# Recognizing an acidic surface on bacteriophage Gp15

A surface that mixes carboxylates with small hydrophobic patches poses a problem for a binder, which must cover the nonpolar groups without taking water from charged and polar neighbours and giving nothing in return. The site studied here on bacteriophage Gp15 protein was such a surface, approached by a helical minibinder of 65 residues.

Target sequence: MRLNDPLVTEFEFGGKVYAIDLAFDNVLDAFDVLEDESLRDFERVEVCLSLLLEEPNSQELIFPLWNHIYETFIHSDEKHTIEVDRKGNPLPVQKEQQQVIDFDKDADYIFASFQQAYNINLYKEQGKLHWHEFKALLNGLPSDTVMQRIIQIRLWEPSKGDSEETKQTMRELQRAYSLGEEVEE

Starting binder sequence: TEEEVKRLYREYKRLIRELVYYIRLGGPIAAAAIEDLLGQIADVAARIDAAIRERARLRAEAARQ

A model of the two together, with the target as the first chain:
């Protein structure tokens, strides 16, 4: 994104122009829908398109349209795309990619960090702050914010000079802030 | 048909917002509400599709005049 480019509010796909609402909270709602296991793939995508598009969509190939929107305008990681064959039919689910932020589990950390670093109340910015703006601010969080500290804990790897006390402390922090798979007892 | 498309789309959006609420809520009561809402959403979506196709047909007919 260039500073002299406008924030995206419309795009062209398949010869049609679509008005799109990329407020950060609307995008997060779409993620919640995509991650809900009670829906079928068609239903997830139809609901996501309905959340983001400002006018009715009669496009029959909804999976290519969703993948275009995601890859072009959202692009956080590729877990939210649905692989399709040449006819637009869904393919089997792909393996997860590693992530360092979970927008549900880290919500309080993100909120506090935005307030600390930018004096931005994200609750008041719902419907207003564009996804590109939100992602840029999130990625730019200073090292003294709680969200950035948690990211560094998750990314930490032992080095040759680290004491055993340091390694143990960091492993304990990594377990406390883990987003990965855990075996519950 | 323009006003009908807009009216149907407002109803559709309302149903979508309600669906998101129950997705976030979870549990067996939410599961039943989700199933019912998906049926209502499909019905309104079909009405919207029909209204859009009729609008396109009327516009194409007018362009030939």
């Amino acid at each position: 994104m260039r500073l002299n480019d406008p924030l995206v509010t419309e795009f062209e796909f398949g010869g049609k122009v679509y008005a799109i609402d990329l407020a950060f909270d609307n995008v997060l709602d779409a993620f919640d829908v995509l991650e809900d296991e009670s829906l079928r793939d068609f239903e997830r995508v139809e609901v996501c398109l309905s959340l983001l598009l400002e006018e009715p969509n009669s496009q029959e190939l909804i999976f290519p349209l969703w993948n275009h929107i995601y890859e072009t305008f959202i692009h956080s990681d590729e877990k939210h795309t649905i692989e399709v064959d040449r006819k637009g039919n869904p393919l089997p689910v792909q393996k997860e990619q590693q992530q360092v932020i979970d927008f549900d589990k880290d919500a309080d950390y993100i909120f506090a960090s935005f307030q600390q670093a930018y004096n931005i109340n994200l609750y008041k910015e719902q419907g207003k702050l564009h996804w590109h703006e939100f992602k840029a601010l999130l990625n730019g969080l200073p090292s003294d914010t709680v969200m950035q500290r948690i990211i560094q804990i998750r990314l930490w790897e032992p080095s040759k000079g680290d004491s055993e006390e340091t390694k143990q402390t960091m492993r304990e922090l990594q377990r406390a802030y883990s987003l990965g798979e855990e075996v519950e007892e | 048909t323009e006003e009908e498309v807009k009216r149907l789309y407002r109803e559709y959006k309302r149903l979508i917002r309600e669906l998101v609420y129950y997705i976030r809520l979870g549990g067996p009561i939410a599961a039943a509400a989700i199933e019912d809402l998906l049926g209502q959403i499909a019905d309104v979506a079909a009405r919207i599709d029909a209204a859009i196709r009729e609008r396109a047909r009327l516009r194409a007919e007018a362009a030939r005049q």

The binder's first helix lay across target V47, S50 and L51, between the acidic pair D29 and D32 and the loop running from L53 to P56. Its second helix touched target L39, E43 and P56. All structures and binding effects described here, however plausible, were computed rather than measured.

## 1. V20Y

Binder V20, in the first helix, rested against target D29 and L51. For binding to the target, V20Y was predicted to be harmful. No reliable bound arrangement emerged, possibly because a phenol ring needed more room than the valine site offered. The starting sequence remained the working design.

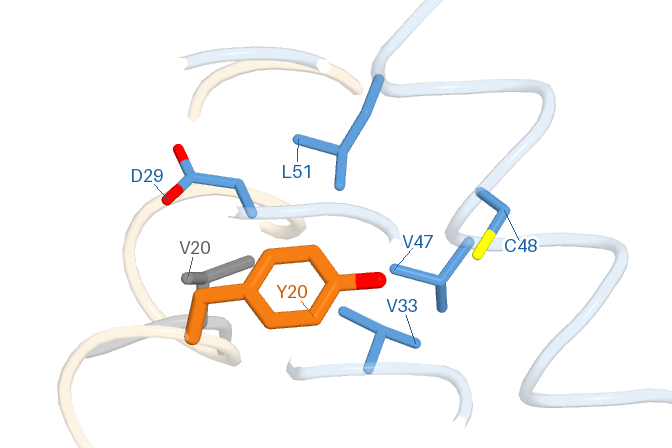
V20Y overlaid on the earlier pose near target D29, V47 and L51, with the old side chain gray, the new one orange and target residues blue. These views use one predicted model apiece and draw its polar contacts as dashes; the text counts only contacts that most of the models share.

## 2. Y12P and R17H

In the binder's first helix, Y12 hydrogen-bonded to target S50, and R17 formed a salt bridge with target D29. The computed outcome of Y12P with R17H was a loss of binding, and both were set aside.

The candidate could not be placed with confidence. Proline tends to disrupt helices, and histidine is shorter than arginine and mostly uncharged, so either mutation could have been responsible.

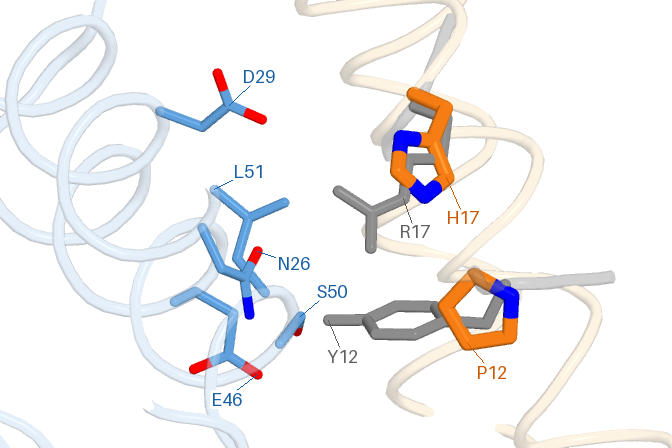
Y12P and R17H overlaid on the earlier pose, with target N26, D29, E46 and S50.

## 3. L19Y

Binder L19 made a hydrophobic contact from the first helix to target V47. Our calculations indicated that L19Y disfavored complex formation. The bound geometry became uncertain, perhaps because a rigid ring with a polar tip fitted poorly against the small aliphatic patch. Leucine was retained.

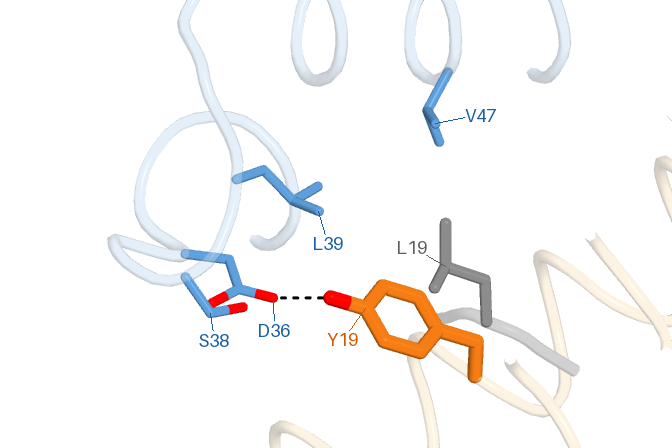
L19Y beside target D36, S38, L39 and V47.

## 4. I34N

Binder I34, in the second helix, only grazed target S38 and L39. Predicted binding placed I34N about level with the working design. Asparagine still brushed target S38, while binder I52 lost its contact with target P56. Position 34 was probably too peripheral for its polarity to matter much, and the mutation was not kept.

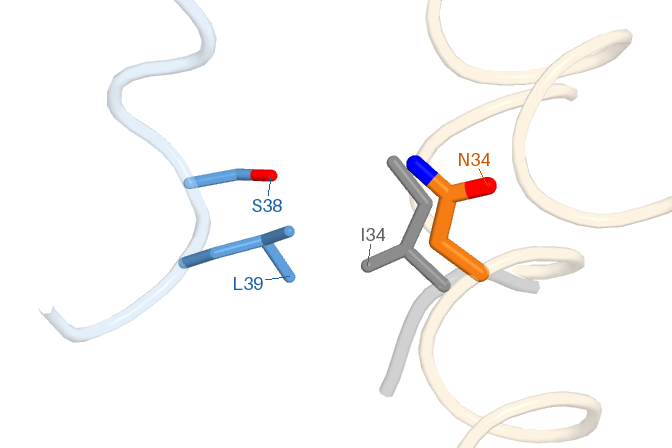
I34N beside target S38 and L39.

## 5. L38Y

From the second helix, binder L38 lay against target L39 and E43. For binding to the target, L38Y was modelled as harmful, and leucine stayed. Without a dependable complex to inspect, the cause remained open, although a broad ring may have been hard to seat between these hydrophobic and acidic neighbours.

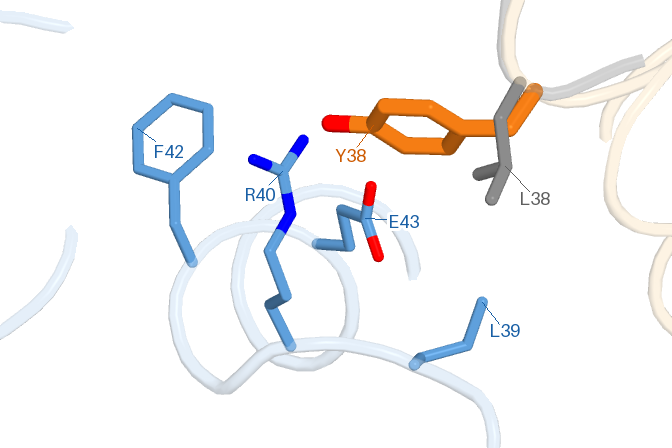
L38Y among target L39, R40, F42 and E43.

## 6. I16M and R53H

Binder I16, in the first helix, touched target V47, S50 and L51, whereas binder R53, in the second, had no consistent partner. The predicted outcome of I16M with R53H was a loss of binding, so neither was adopted.

No well-defined complex formed in the model. Its central location made the longer methionine the likelier cause, but the two mutations were not tested separately.

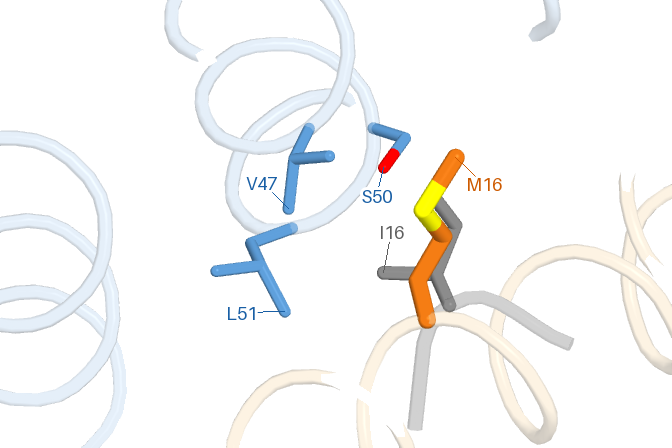
I16M facing target V47, S50 and L51.

## 7. I23R

Binder I23, late in the first helix, contacted target V33 and D36. Our calculations indicated that I23R disfavored complex formation, and they yielded no trustworthy placement. Despite the nearby carboxylates, compact nonpolar contact with target V33 may have been worth more than an added positive charge. Isoleucine was retained.

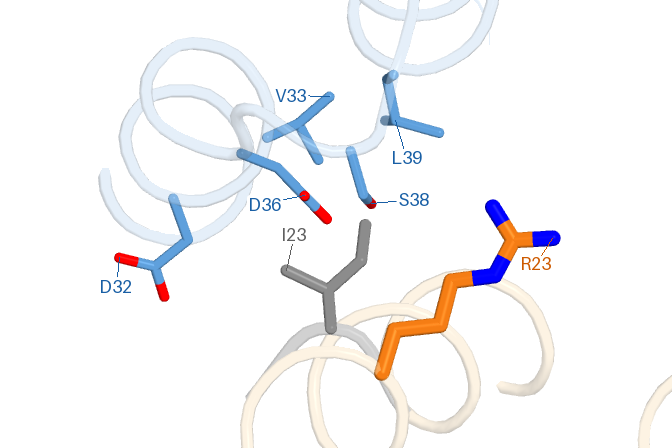
I23R near target D32, V33 and D36.

## 8. I52M

Binder I52, in the second helix, leaned on P56 in the target's loop. Predicted binding placed I52M above the working design, and the mutation was carried forward.

Methionine touched the same proline, while binder R17 lost its salt bridge to target D29. These contacts did not explain the gain, though a flexible, unbranched side chain may have followed the proline ring more closely.

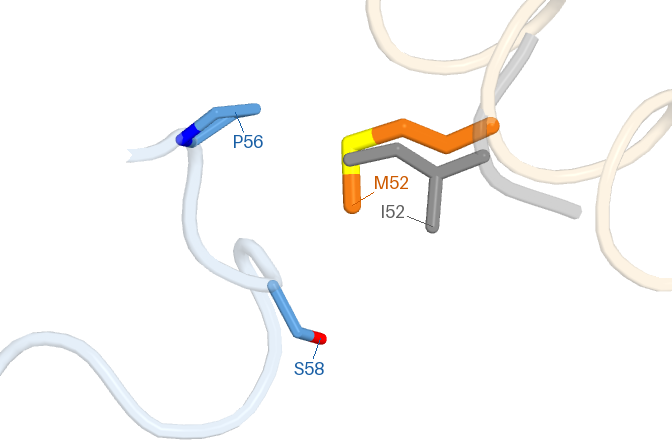
I52M beside target P56 and S58.

## 9. I16S

Binder I16 presented a branched hydrocarbon to target V47, S50 and L51. For binding to the target, I16S was predicted to be highly beneficial, and it joined I52M in the working design.

Serine hydrogen-bonded to target S50, which gave up its bond to binder Y12. Y12 gained contact with target E46, binder Y9 with target L53, and binder R17 formed a hydrogen bond to target N26. A small polar residue probably satisfied the target's hydroxyl while letting the whole helix settle more favorably.

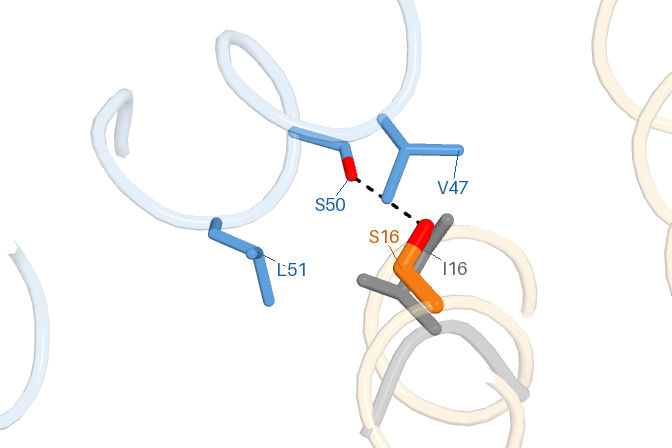
I16S facing target V47, S50 and L51.

## 10. K13Y

Binder K13, in the first helix, hydrogen-bonded to the backbone of target S50 and L53. The computed outcome of K13Y was a large loss of binding, and lysine stayed.

The binder adopted a different pose, with Y13 against target L173, A176 and Y177. In this sequence, the lysine's backbone bonds may have helped hold the binder at the original site.

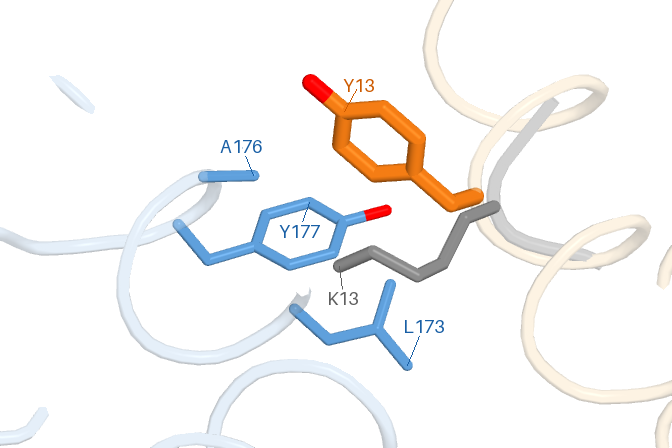
K13Y near target L173, A176 and Y177, with the old binder overlaid on the new pose.

## 11. Y9N and M52Q

Binder Y9, in the first helix, lay along target L53 to P56 and hydrogen-bonded to the backbone of L53 and E55. Binder M52 also touched target P56. Our calculations indicated that Y9N with M52Q strongly disfavored complex formation, and both were discarded.

N9 bonded to the backbone of target E54 and touched E55, but Q52 merely skimmed the loop, and binder I48 lost contact with target P56. Two amides apparently could not replace the nonpolar surface around the proline, although their separate effects were unresolved.

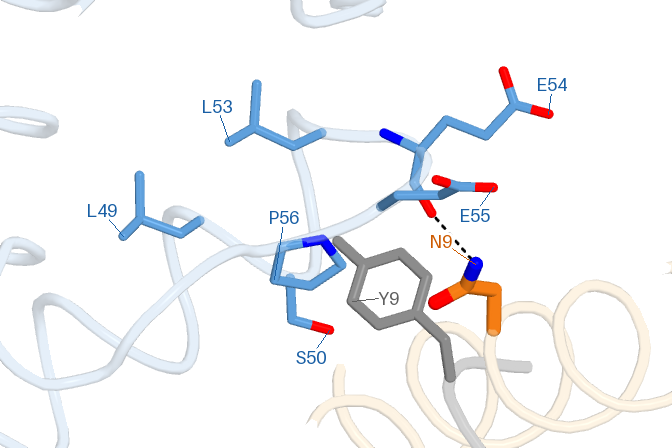
Y9N beside target L53, E54, E55 and P56.

## 12. L38R and I48L

In the binder's second helix, L38 contacted target L39 and E43, and I48 contacted target P56. Predicted binding placed L38R with I48L above the working design, and both were carried forward.

R38 kept the contact with target L39, formed a salt bridge with E43 and hydrogen-bonded to the backbone of target S38. L48 still touched the proline. Binder Y9 and K13 gained packing against target S50, while binder Y12 lost a hydrogen bond to target E46. Unlike tyrosine, arginine offered a flexible stem and a charged tip, a plausible match for this spot, but I48L may have contributed too.

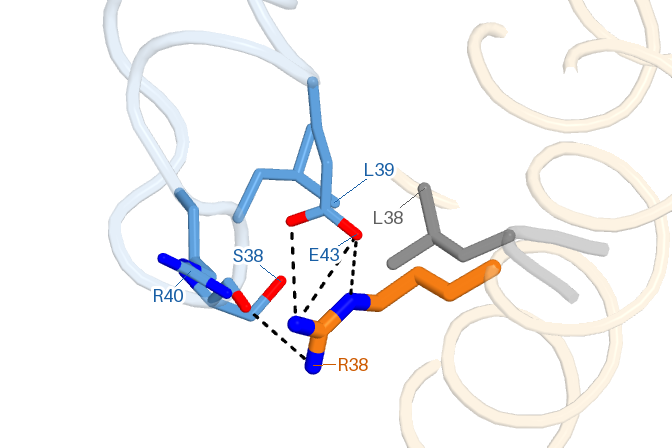
L38R among target S38, L39, R40 and E43.

## 13. Y9R and I23V

Binder Y9 covered target S50 and the L53 to P56 loop, bonding to the backbone of L53, while binder I23 touched target D32, V33 and D36. For binding to the target, Y9R with I23V was predicted to be severely harmful, and neither was kept.

No convincing bound structure was obtained. Removing the aromatic ring and shortening the isoleucine may have loosened both ends of the first helix's contact surface, but neither effect was isolated.

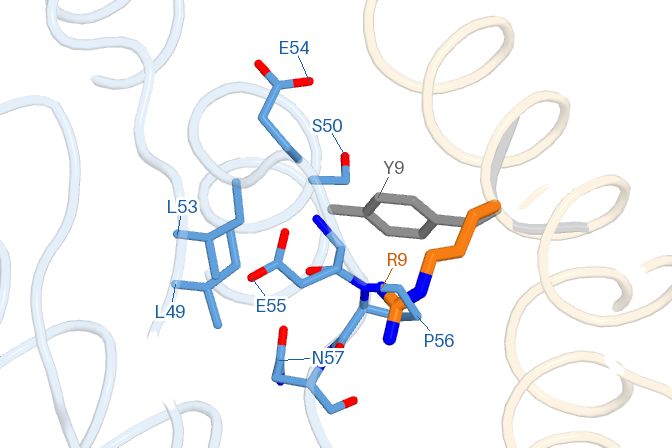
Y9R overlaid on the earlier pose, with target S50, L53, E54, E55 and P56.

## 14. K13Y

In the working design, now carrying R38 and L48, binder K13 lay against target S50 and bonded to the backbone of S50 and L53. The computed outcome of K13Y was no real change in binding, and lysine was retained.

Y13 rested on target L51, while binder Y12 gained a hydrogen bond to target E46 and contact with V47. The contrast with candidate 10 suggested that the altered second helix had made the lysine's bonds dispensable.

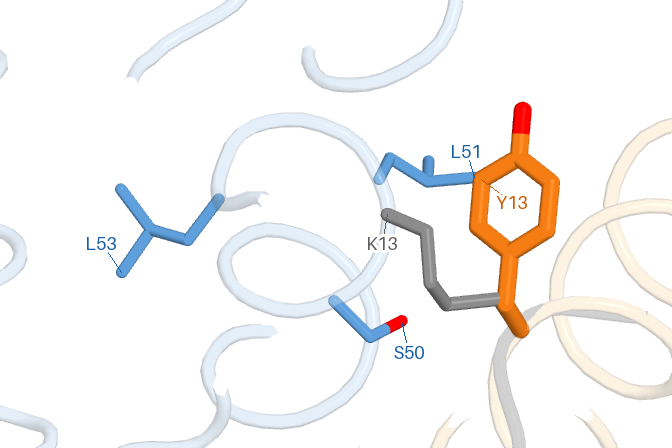
K13Y beside target S50, L51 and L53.

## 15. R17L

Binder R17 hydrogen-bonded to target N26, again formed a salt bridge with D29, and touched L51. Our calculations indicated that R17L was roughly neutral toward complex formation, so arginine stayed.

Leucine preserved the contact with target L51, and binder Y12 gained a hydrogen bond to target E46. The lost polar interactions may have been offset, or may have barely repaid the cost of shedding water.

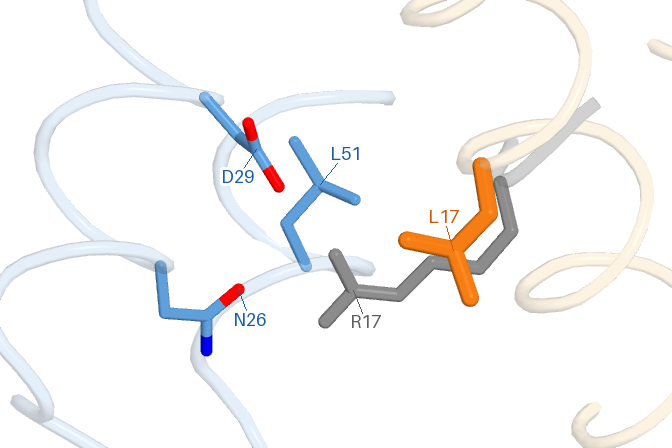
R17L near target N26, D29 and L51.

## What the site favored

Candidate 12, carrying I16S, L38R, I48L and I52M, was the best design overall. Its interface was modelled with confidence, and its predicted binding was far better than that of the start.

Final binder sequence: TEEEVKRLYREYKRLSRELVYYIRLGGPIAAAAIEDLRGQIADVAARLDAAMRERARLRAEAARQ

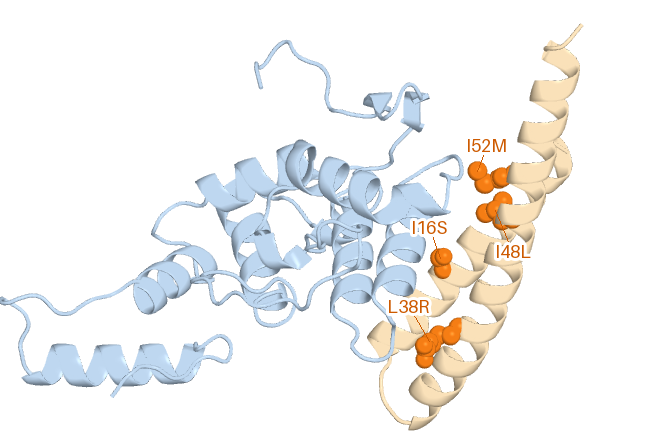
The final complex, with the target pale blue, the binder pale orange and side chains that differ from the start as orange spheres.

The predictions favored a small hydrogen-bonding residue at binder position 16, opposite target S50. Around target P56 they favored aromatic and aliphatic cover from binder Y9, L48 and M52. Binder L19, V20 and I23 supplied compact nonpolar contacts with target V47, L51 and V33, respectively. Arginine at binder position 38 complemented target L39 and E43, although it was assessed only together with I48L.

Binder position 34 tolerated asparagine, and in the final design positions 13 and 17 each tolerated the loss of their charge. The calculations argued against tyrosine at binder positions 19, 20 and 38, against arginine at 23 and, from paired mutations only, against replacing Y9 or putting proline in the first helix. Acidic as this surface was, the predictions favored a close fit of size and polarity over positive charge alone.